Side-chain substitutions in a minibinder against a Pentatominae CYTH domain-containing protein

Target, a CYTH domain-containing protein from Pentatominae: MSVNKRNIEIKACIKDITELLEKVKSHSDTKEEIIRQEDHFFNAIHGRLKLRILEDDKAQLICYERDDRAGPKLSKYSIALCEDAENMKTVLSTSLGIKGSVKKTRHLFFIKNTRIHVDEVENLGDFIEFEVVLDENQTEEDGKTVAYDLMKLLGVHESDLICGAYMDMILSTKT

Starting minibinder, 75 residues: GKISEEELKIILHQAYLLLYNIAKKNGLDEEEKKKVAIKLADYYYNKRIVGAGYKDISKEEFKEAFLEYAKKQDQ

A model of the two together, with the target as the first chain:
């Protein structure tokens, strides 16, 4: 079971995923891990609530709040680990209702304390995310500096930044 | 609040990037792309203009600016 964590996050669109993946691989501290994710979003009174179904019937129940500005920003979240993904989905959908789902293939890398996600998102396209994990002694400004340095290193320009969650983007185009 | 030309251009560009990604991923023709663009204009207007408290641009003005921006970017 997980506790509250602090991240500085950015999200940007990718026009050439092959070129970006090569650049990320050349700087990554870790070998590429490929993760298929299906996120189900539920109605919530506060914040956002999703169940992330992973491979092997594992899941993460995630609640979070998000600043919708583009650029590096603080993300607050709580995660509960689940091993009965299908029943958890049923319990939550029955009680809360499902808003929708997002399916993606995530290419995971680490550069120091930063998770790098290169995401192929069904129906939306390709994106890169940085999640700079702050330790207890780092300020929000420390994390933003790391994020901007990584943008420069990987060729992610401020003009490529976007805001909003994948689910909101998907809903905006269907209705 | 008043929106600067710089801030408006940033918002329009971010909306365009999403439109570009969606159109490319789904192989949209020009008619389909325009339909998505109109929906994205509505989404971005509500979120970035109304949500930020800007009052000096209407929904129709924003939509027209976005469609023109997207057309220029596609050239």
């Amino acid at each position: 079971m997980s506790v509250n964590k602090r991240n500085i996050e950015i999200k940007a669109c990718i026009k050439d995923i092959t070129e970006l993946l090569e650049k990320v691989k050349s700087h990554s501290d870790t070998k590429e891990e490929i993760i298929r994710q299906e996120d189900h979003f539920f109605n919530a009174i506060h914040g956002r609530l999703k169940l992330r179904i992973l491979e092997d019937d594992k899941a993460q129940l995630i609640c979070y709040e998000r600043d919708d500005r583009a650029g590096p920003k603080l993300s607050k979240y709580s995660i509960a680990l689940c091993e009965d993904a299908e029943n958890m989905k049923t319990v939550l959908s029955t009680s809360l209702g499902i808003k929708g789902s997002v399916k993606k293939t995530r290419h995971l890398f680490f550069i120091k304390n930063t998770r790098i996600h290169v995401d192929e998102v069904e129906n939306l396209g390709d994106f890169i995310e940085f999640e700079v994990v702050l330790d207890e002694n780092q300020t929000e400004e420390d994390g933003k500096t790391v994020a901007y340095d990584l943008m420069k290193l990987l060729g992610v320009h401020e003009s490529d930044l976007i805001c909003g969650a994948y689910m909101d983007m998907i809903l905006s185009t269907k209705t | 609040g008043k929106i600067s030309e710089e801030e408006l251009k940033i918002i329009l560009h971010q909306a365009y990037l999403l439109l570009y990604n969606i159109a490319k991923k789904n192989g949209l023709d020009e008619e389909e792309k325009k339909k998505v663009a109109i929906k994205l204009a509505d989404y971005y207007y509500n979120k970035r203009i109304v949500g930020a408290g800007y009052k000096d641009i209407s929904k129709e003005e924003f939509k027209e600016a976005f469609l023109e921006y997207a057309k220029k970017q596609d050239q």

All structures and effects on binding described here were computational predictions, not measurements.

Round 1 changed the binder's His13 to Gln, Lys39 to Tyr and Lys47 to His. His13, in the first helix, had rested against the target's Ser159. In the second helix, Lys39 had touched the target's Thr173 and hydrogen-bonded to the Thr175 backbone, while Lys47 had formed a salt bridge with the target's Asp68, close to the like charge of the target's Arg48. With these substitutions, predicted binding weakened. The variant could not be placed reliably on the target, and no single change could be blamed. The starting sequence remained the working design.

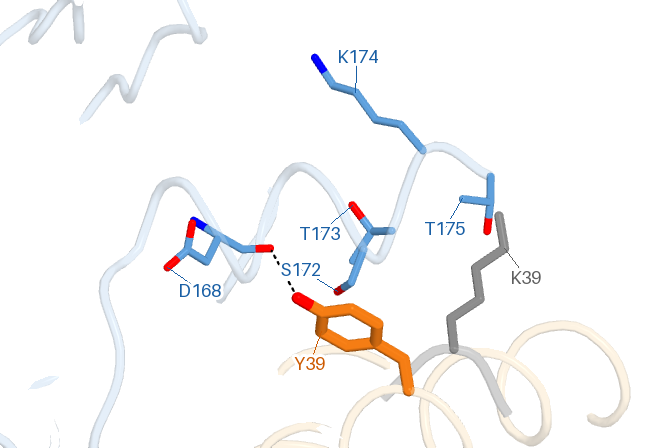
Lys39 to Tyr near target Asp168 and Ser172 to Thr175, with the old side chain gray, the new one orange and target residues blue. The close-ups each come from a single predicted structure, whose polar contacts are dashed; the text counts only contacts that most of the models share.

Round 2 changed Lys25 to Val in the first helix, where lysine had lain along the target's Asn123, Leu124 and Gly125. It seemed that this left predicted affinity where it was, and it was not kept. Valine reached only Asn123, suggesting that lysine's longer reach added little.

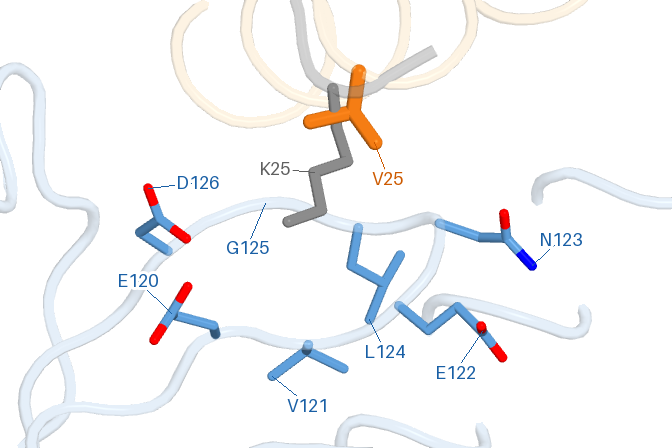
Lys25 to Val beside target residues Glu120 to Asp126.

Round 3 changed Lys39, the partner of the target's Thr173 and Thr175, to Asn. The variant was expected to bind on par with the working design and was set aside. Asparagine touched the target's Ser172 and hydrogen-bonded to the Lys174 backbone, while the binder's Asn21 lost its bond to the target's Asp126 backbone. Gains and losses may have cancelled.

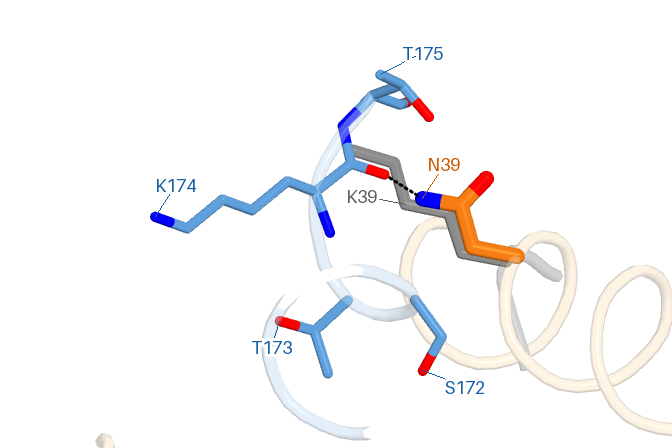
Lys39 to Asn beside target residues Ser172 to Thr175.

Round 4 changed Lys39 to Ala, Tyr43 to Ile and Lys47 to Met. The lysines had contacted the target's Thr175 and Asp68, respectively, and Tyr43 had lain between them against the target's helical Asp168 and Ser172. Introducing these substitutions lowered predicted affinity, and they were dropped. No dependable bound arrangement emerged. Removing so many polar groups from one helix face may have been costly, but the individual effects could not be separated.

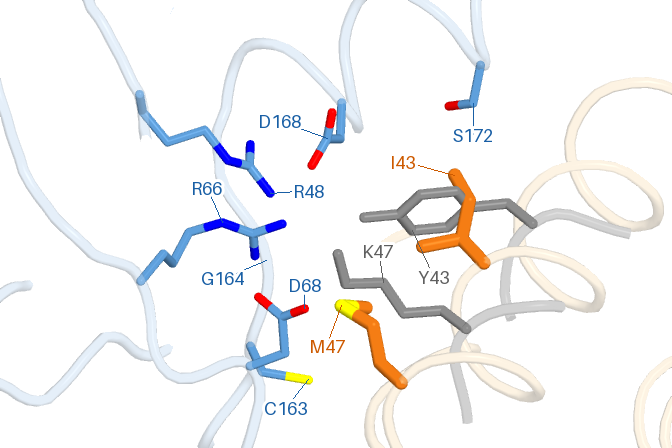
Lys47 to Met and Tyr43 to Ile near target Arg48, Asp68, Cys163, Asp168 and Ser172.

Round 5 changed Lys47, which sat between the attraction of the target's Asp68 and the repulsion of the target's Arg48, to Arg. Swapping in arginine left an equally good predicted binder, so lysine stayed. Arginine only grazed the target's Asp168, which suggested that the original salt bridge was dispensable.

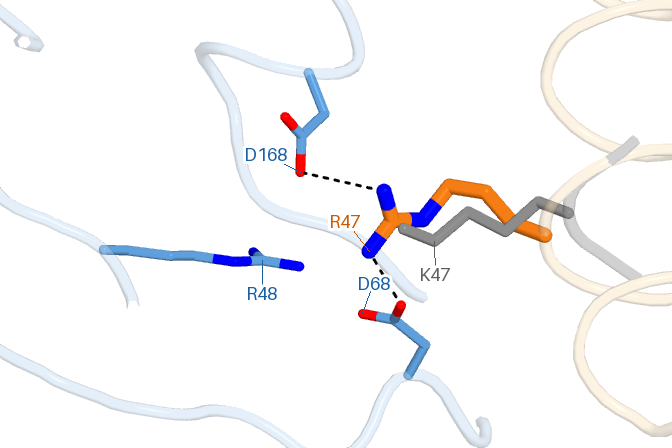
Lys47 to Arg near target Arg48, Asp68 and Asp168.

Round 6 changed Lys47 to Glu, reversing the charge that had paired with the target's Asp68. With glutamate, predicted binding held steady, and the working design was unchanged. Glutamate formed a salt bridge with the target's Arg66 but lay near Asp68. In this patch of mixed charge, either sign apparently met both attraction and repulsion.

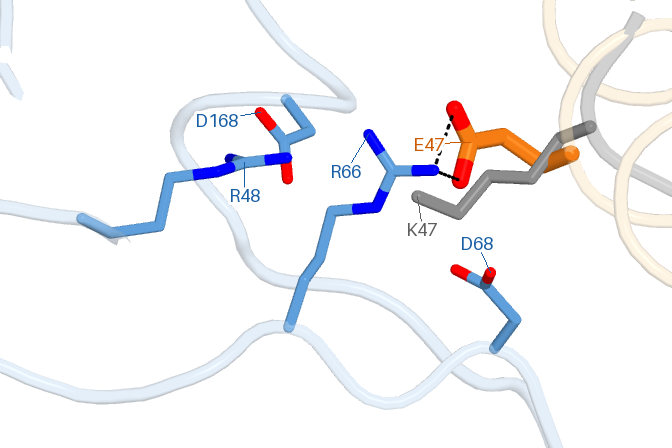
Lys47 to Glu near target Arg48, Arg66, Asp68 and Asp168.

Round 7 changed Lys47 to Met alone, removing the charge beside the target's Asp68 and Arg48. This appeared to leave predicted affinity higher, and the variant became the working design. Methionine settled against the target's Cys163, and the binder's Tyr44 gained a hydrogen bond to that residue's backbone, although the first helix lost some contacts. A flexible nonpolar side chain probably suited this loop better than a charge. The loss in round 4 thus seemed to stem from the other substitutions or the combination.

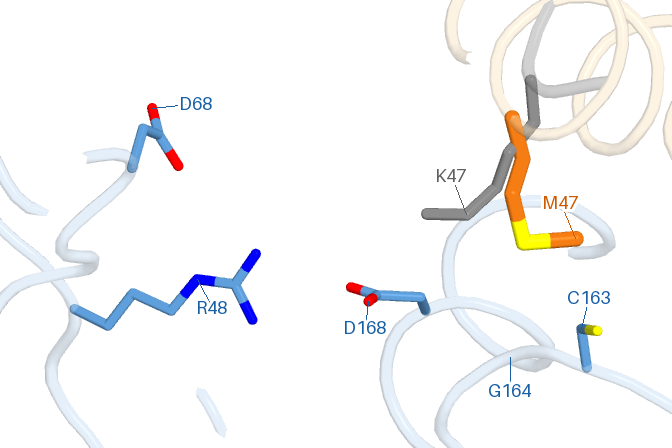
Lys47 to Met near target Arg48, Asp68, Cys163, Gly164 and Asp168.

Round 8 changed Lys39 to Asn in the new working design, where lysine had stretched along the target from Ser172 to Thr175 and bonded to the Lys174 backbone. The variant was expected to bind more strongly and was carried forward. Asparagine hydrogen-bonded to the backbones of both Ser172 and Lys174. Its short amide seemed suited to the exposed backbone at the end of this target helix. The Ser172 bond had been absent in round 3, so the benefit may have depended on Met47.

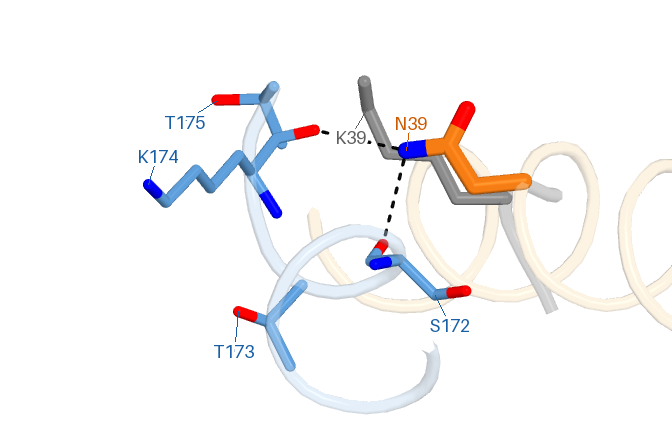
Lys39 to Asn beside target residues Ser172 to Thr175.

Round 9 changed Asn26 to Glu at the end of the first helix. Asparagine had touched the target's Asn123 and hydrogen-bonded to its backbone. Introducing glutamate lowered predicted affinity sharply, so Asn26 stayed. The contact survived but the bond did not, probably because a carboxylate, unlike an amide, cannot donate a hydrogen to a backbone carbonyl.

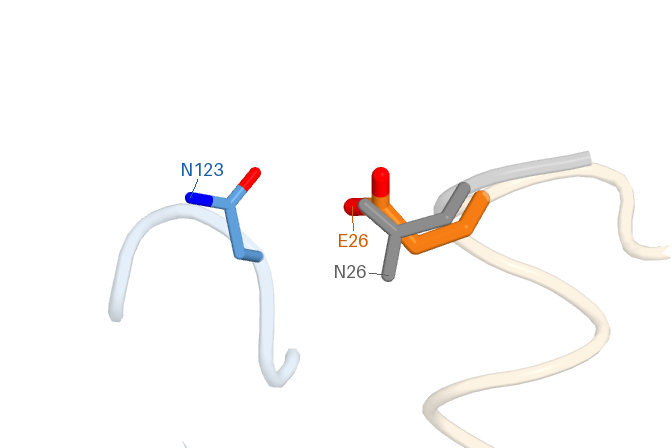
Asn26 to Glu beside target Asn123.

Round 10 changed Lys25, which now touched the target's Asn123 and Gly125, to Val. Swapping in valine left a stronger predicted binder, which became the working design. Valine again touched only Asn123, so the contacts did not explain the gain. Comparison with round 2 suggested that its value depended on the substitutions adopted since.

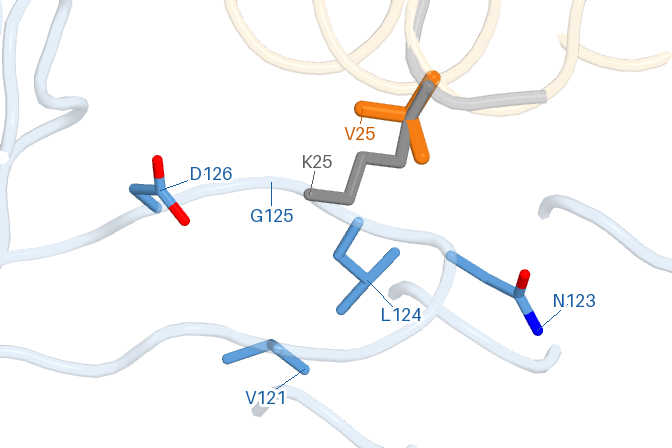
Lys25 to Val near target Val121 and Asn123 to Asp126.

Round 11 changed Leu18 to Met in the first helix. Leucine had nestled among the target's hydrophobic Phe127, Ile162 and Met169. With methionine, predicted binding weakened greatly, and leucine was retained. Methionine kept Phe127 and Met169 but lost Ile162, and the binder's Gln14 came away from the target's Leu161. Branched leucine probably filled this patch better than a slender, flexible chain.

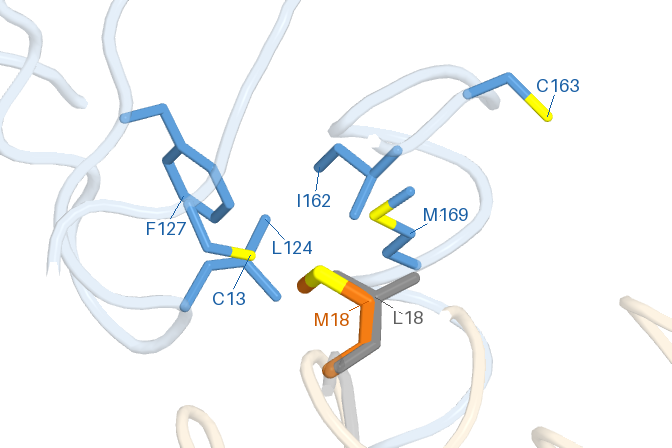
Leu18 to Met among target Cys13, Leu124, Phe127, Ile162, Cys163 and Met169.

Round 12 changed the binder's Arg48, which leaned on the target's Cys163 from the second helix, to Trp. This appeared to leave predicted affinity far lower, and it was discarded. Tryptophan still touched Cys163, so the contacts offered no explanation, though its rigid bulk or lack of charge may have mattered.

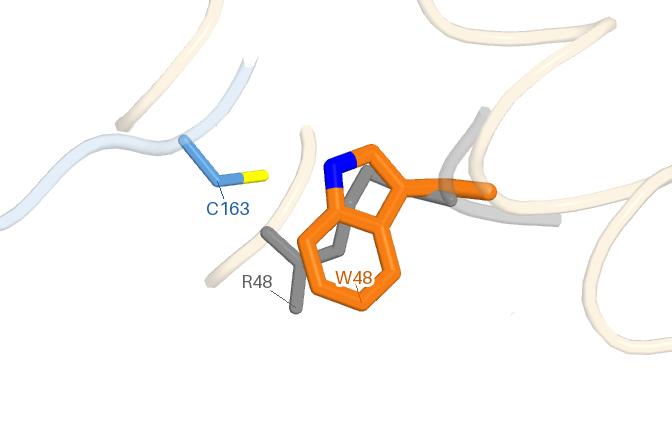
Binder Arg48 to Trp beside target Cys163.

Round 13 changed Leu12 to Tyr, Asn21 to Gln and Lys35 to Asp. In the first helix, Leu12 had made no lasting target contact, and Asn21 had only brushed the target's strand residues Cys13, Leu124, Asp126 and Phe127. Lys35, in the second helix, had touched the target's Thr175. The variant was expected to bind more strongly, and all three substitutions were carried forward. Tyr12 stayed clear of the target and Asp35 still touched Thr175. Gln21 pressed against the target's Cys13 and Gly125 and hydrogen-bonded to the Leu124 and Asp126 backbones. Its extra reach was a plausible cause, but no variant tested it alone.

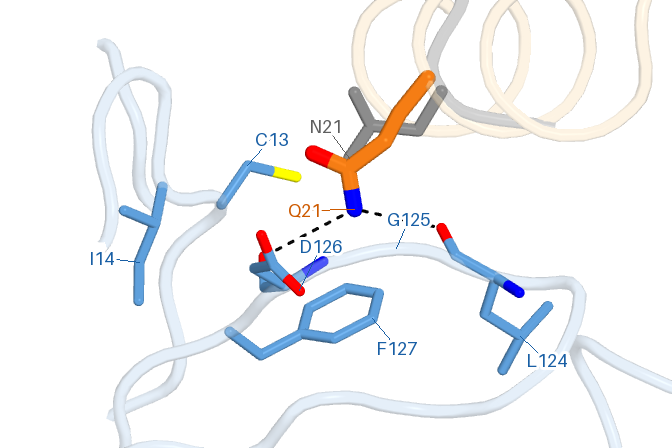
Asn21 to Gln near target Cys13, Ile14 and Leu124 to Phe127.

Round 14 changed His13 to Thr. Histidine had by then been hydrogen-bonding to the backbone of the target's Ser159. Introducing threonine lowered predicted affinity, and His13 stayed. Threonine made no lasting contact, probably because it was too short, and the binder's Gln21 lost its bond to the target's Asp126.

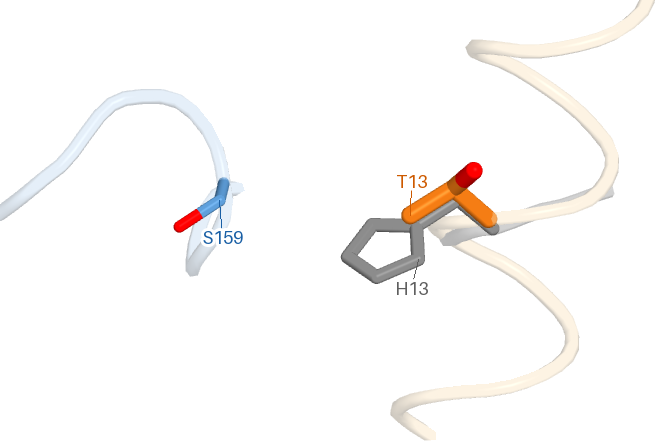
His13 to Thr beside target Ser159.

Round 15 changed Tyr44 to Ile in the second helix, where tyrosine had hydrogen-bonded to the target's Cys163 backbone. Swapping in isoleucine left a much weaker predicted binder, which was not kept. Isoleucine, shorter and without a hydroxyl, held no steady contact, and the binder's Gln14 and Leu18 both lost the target's Ile162. Tyrosine's bond may have held this loop against both binder helices.

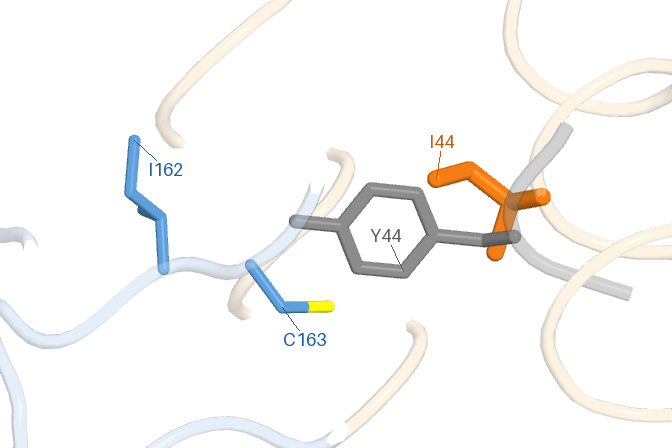
Tyr44 to Ile near target Ile162 and Cys163.

Round 16 changed Ile22 to Tyr in the first helix, where isoleucine had spanned the target's Leu124 and Thr173. With tyrosine, predicted binding weakened markedly, and Ile22 stayed. Tyrosine touched only Thr173, while the binder's Leu18 lost the target's Ile162 and Asn39 lost its bond to the target's Ser172. The ring was probably too large for the space and displaced its neighbours.

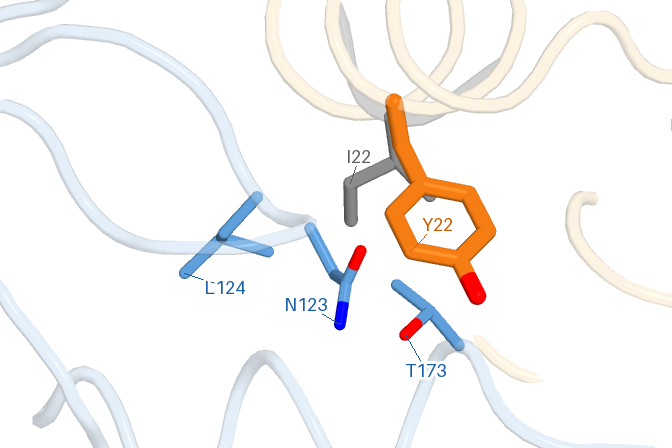
Ile22 to Tyr near target Asn123, Leu124 and Thr173.

The best design overall came from round 13 and differed from the start by Tyr12, Gln21, Val25, Asp35, Asn39 and Met47. It had a confidently modelled interface and was predicted to bind far better than the starting design.

Final sequence: GKISEEELKIIYHQAYLLLYQIAKVNGLDEEEKKDVAINLADYYYNMRIVGAGYKDISKEEFKEAFLEYAKKQDQ

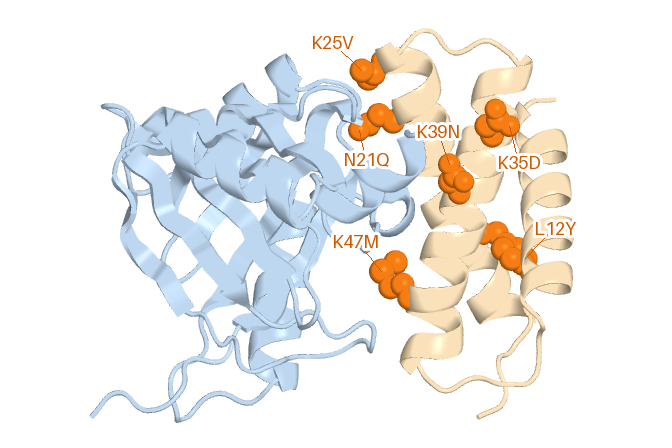
The final complex, with the target pale blue, the binder pale orange and side chains that differ from the start as orange spheres.

The predictions favored a binder with a closely fitted hydrophobic centre surrounded by hydrogen bonds to the target's backbone. The centre called for branched aliphatic side chains: the binder's Leu18 against the target's Phe127, Ile162 and Met169, and its Ile22 against Leu124 and Thr173. Around them, polar groups of the right length were preferred, with the binder's His13 reaching the target's Ser159, Asn26 reaching Asn123, Asn39 reaching Ser172 and Lys174, and Tyr44 reaching Cys163. Gln21 fitted this pattern, though it was tested only in combination. Beside the target's Cys163, methionine was favored over a charged residue at binder position 47, and arginine over tryptophan at 48.

The predictions argued against large rings at binder positions 22 and 48, methionine at 18, a carboxylate at 26, and shorter side chains at 13 and 44. They also favored retesting neutral substitutions as a design changed, since Asn39 and Val25 helped only after other changes were in place.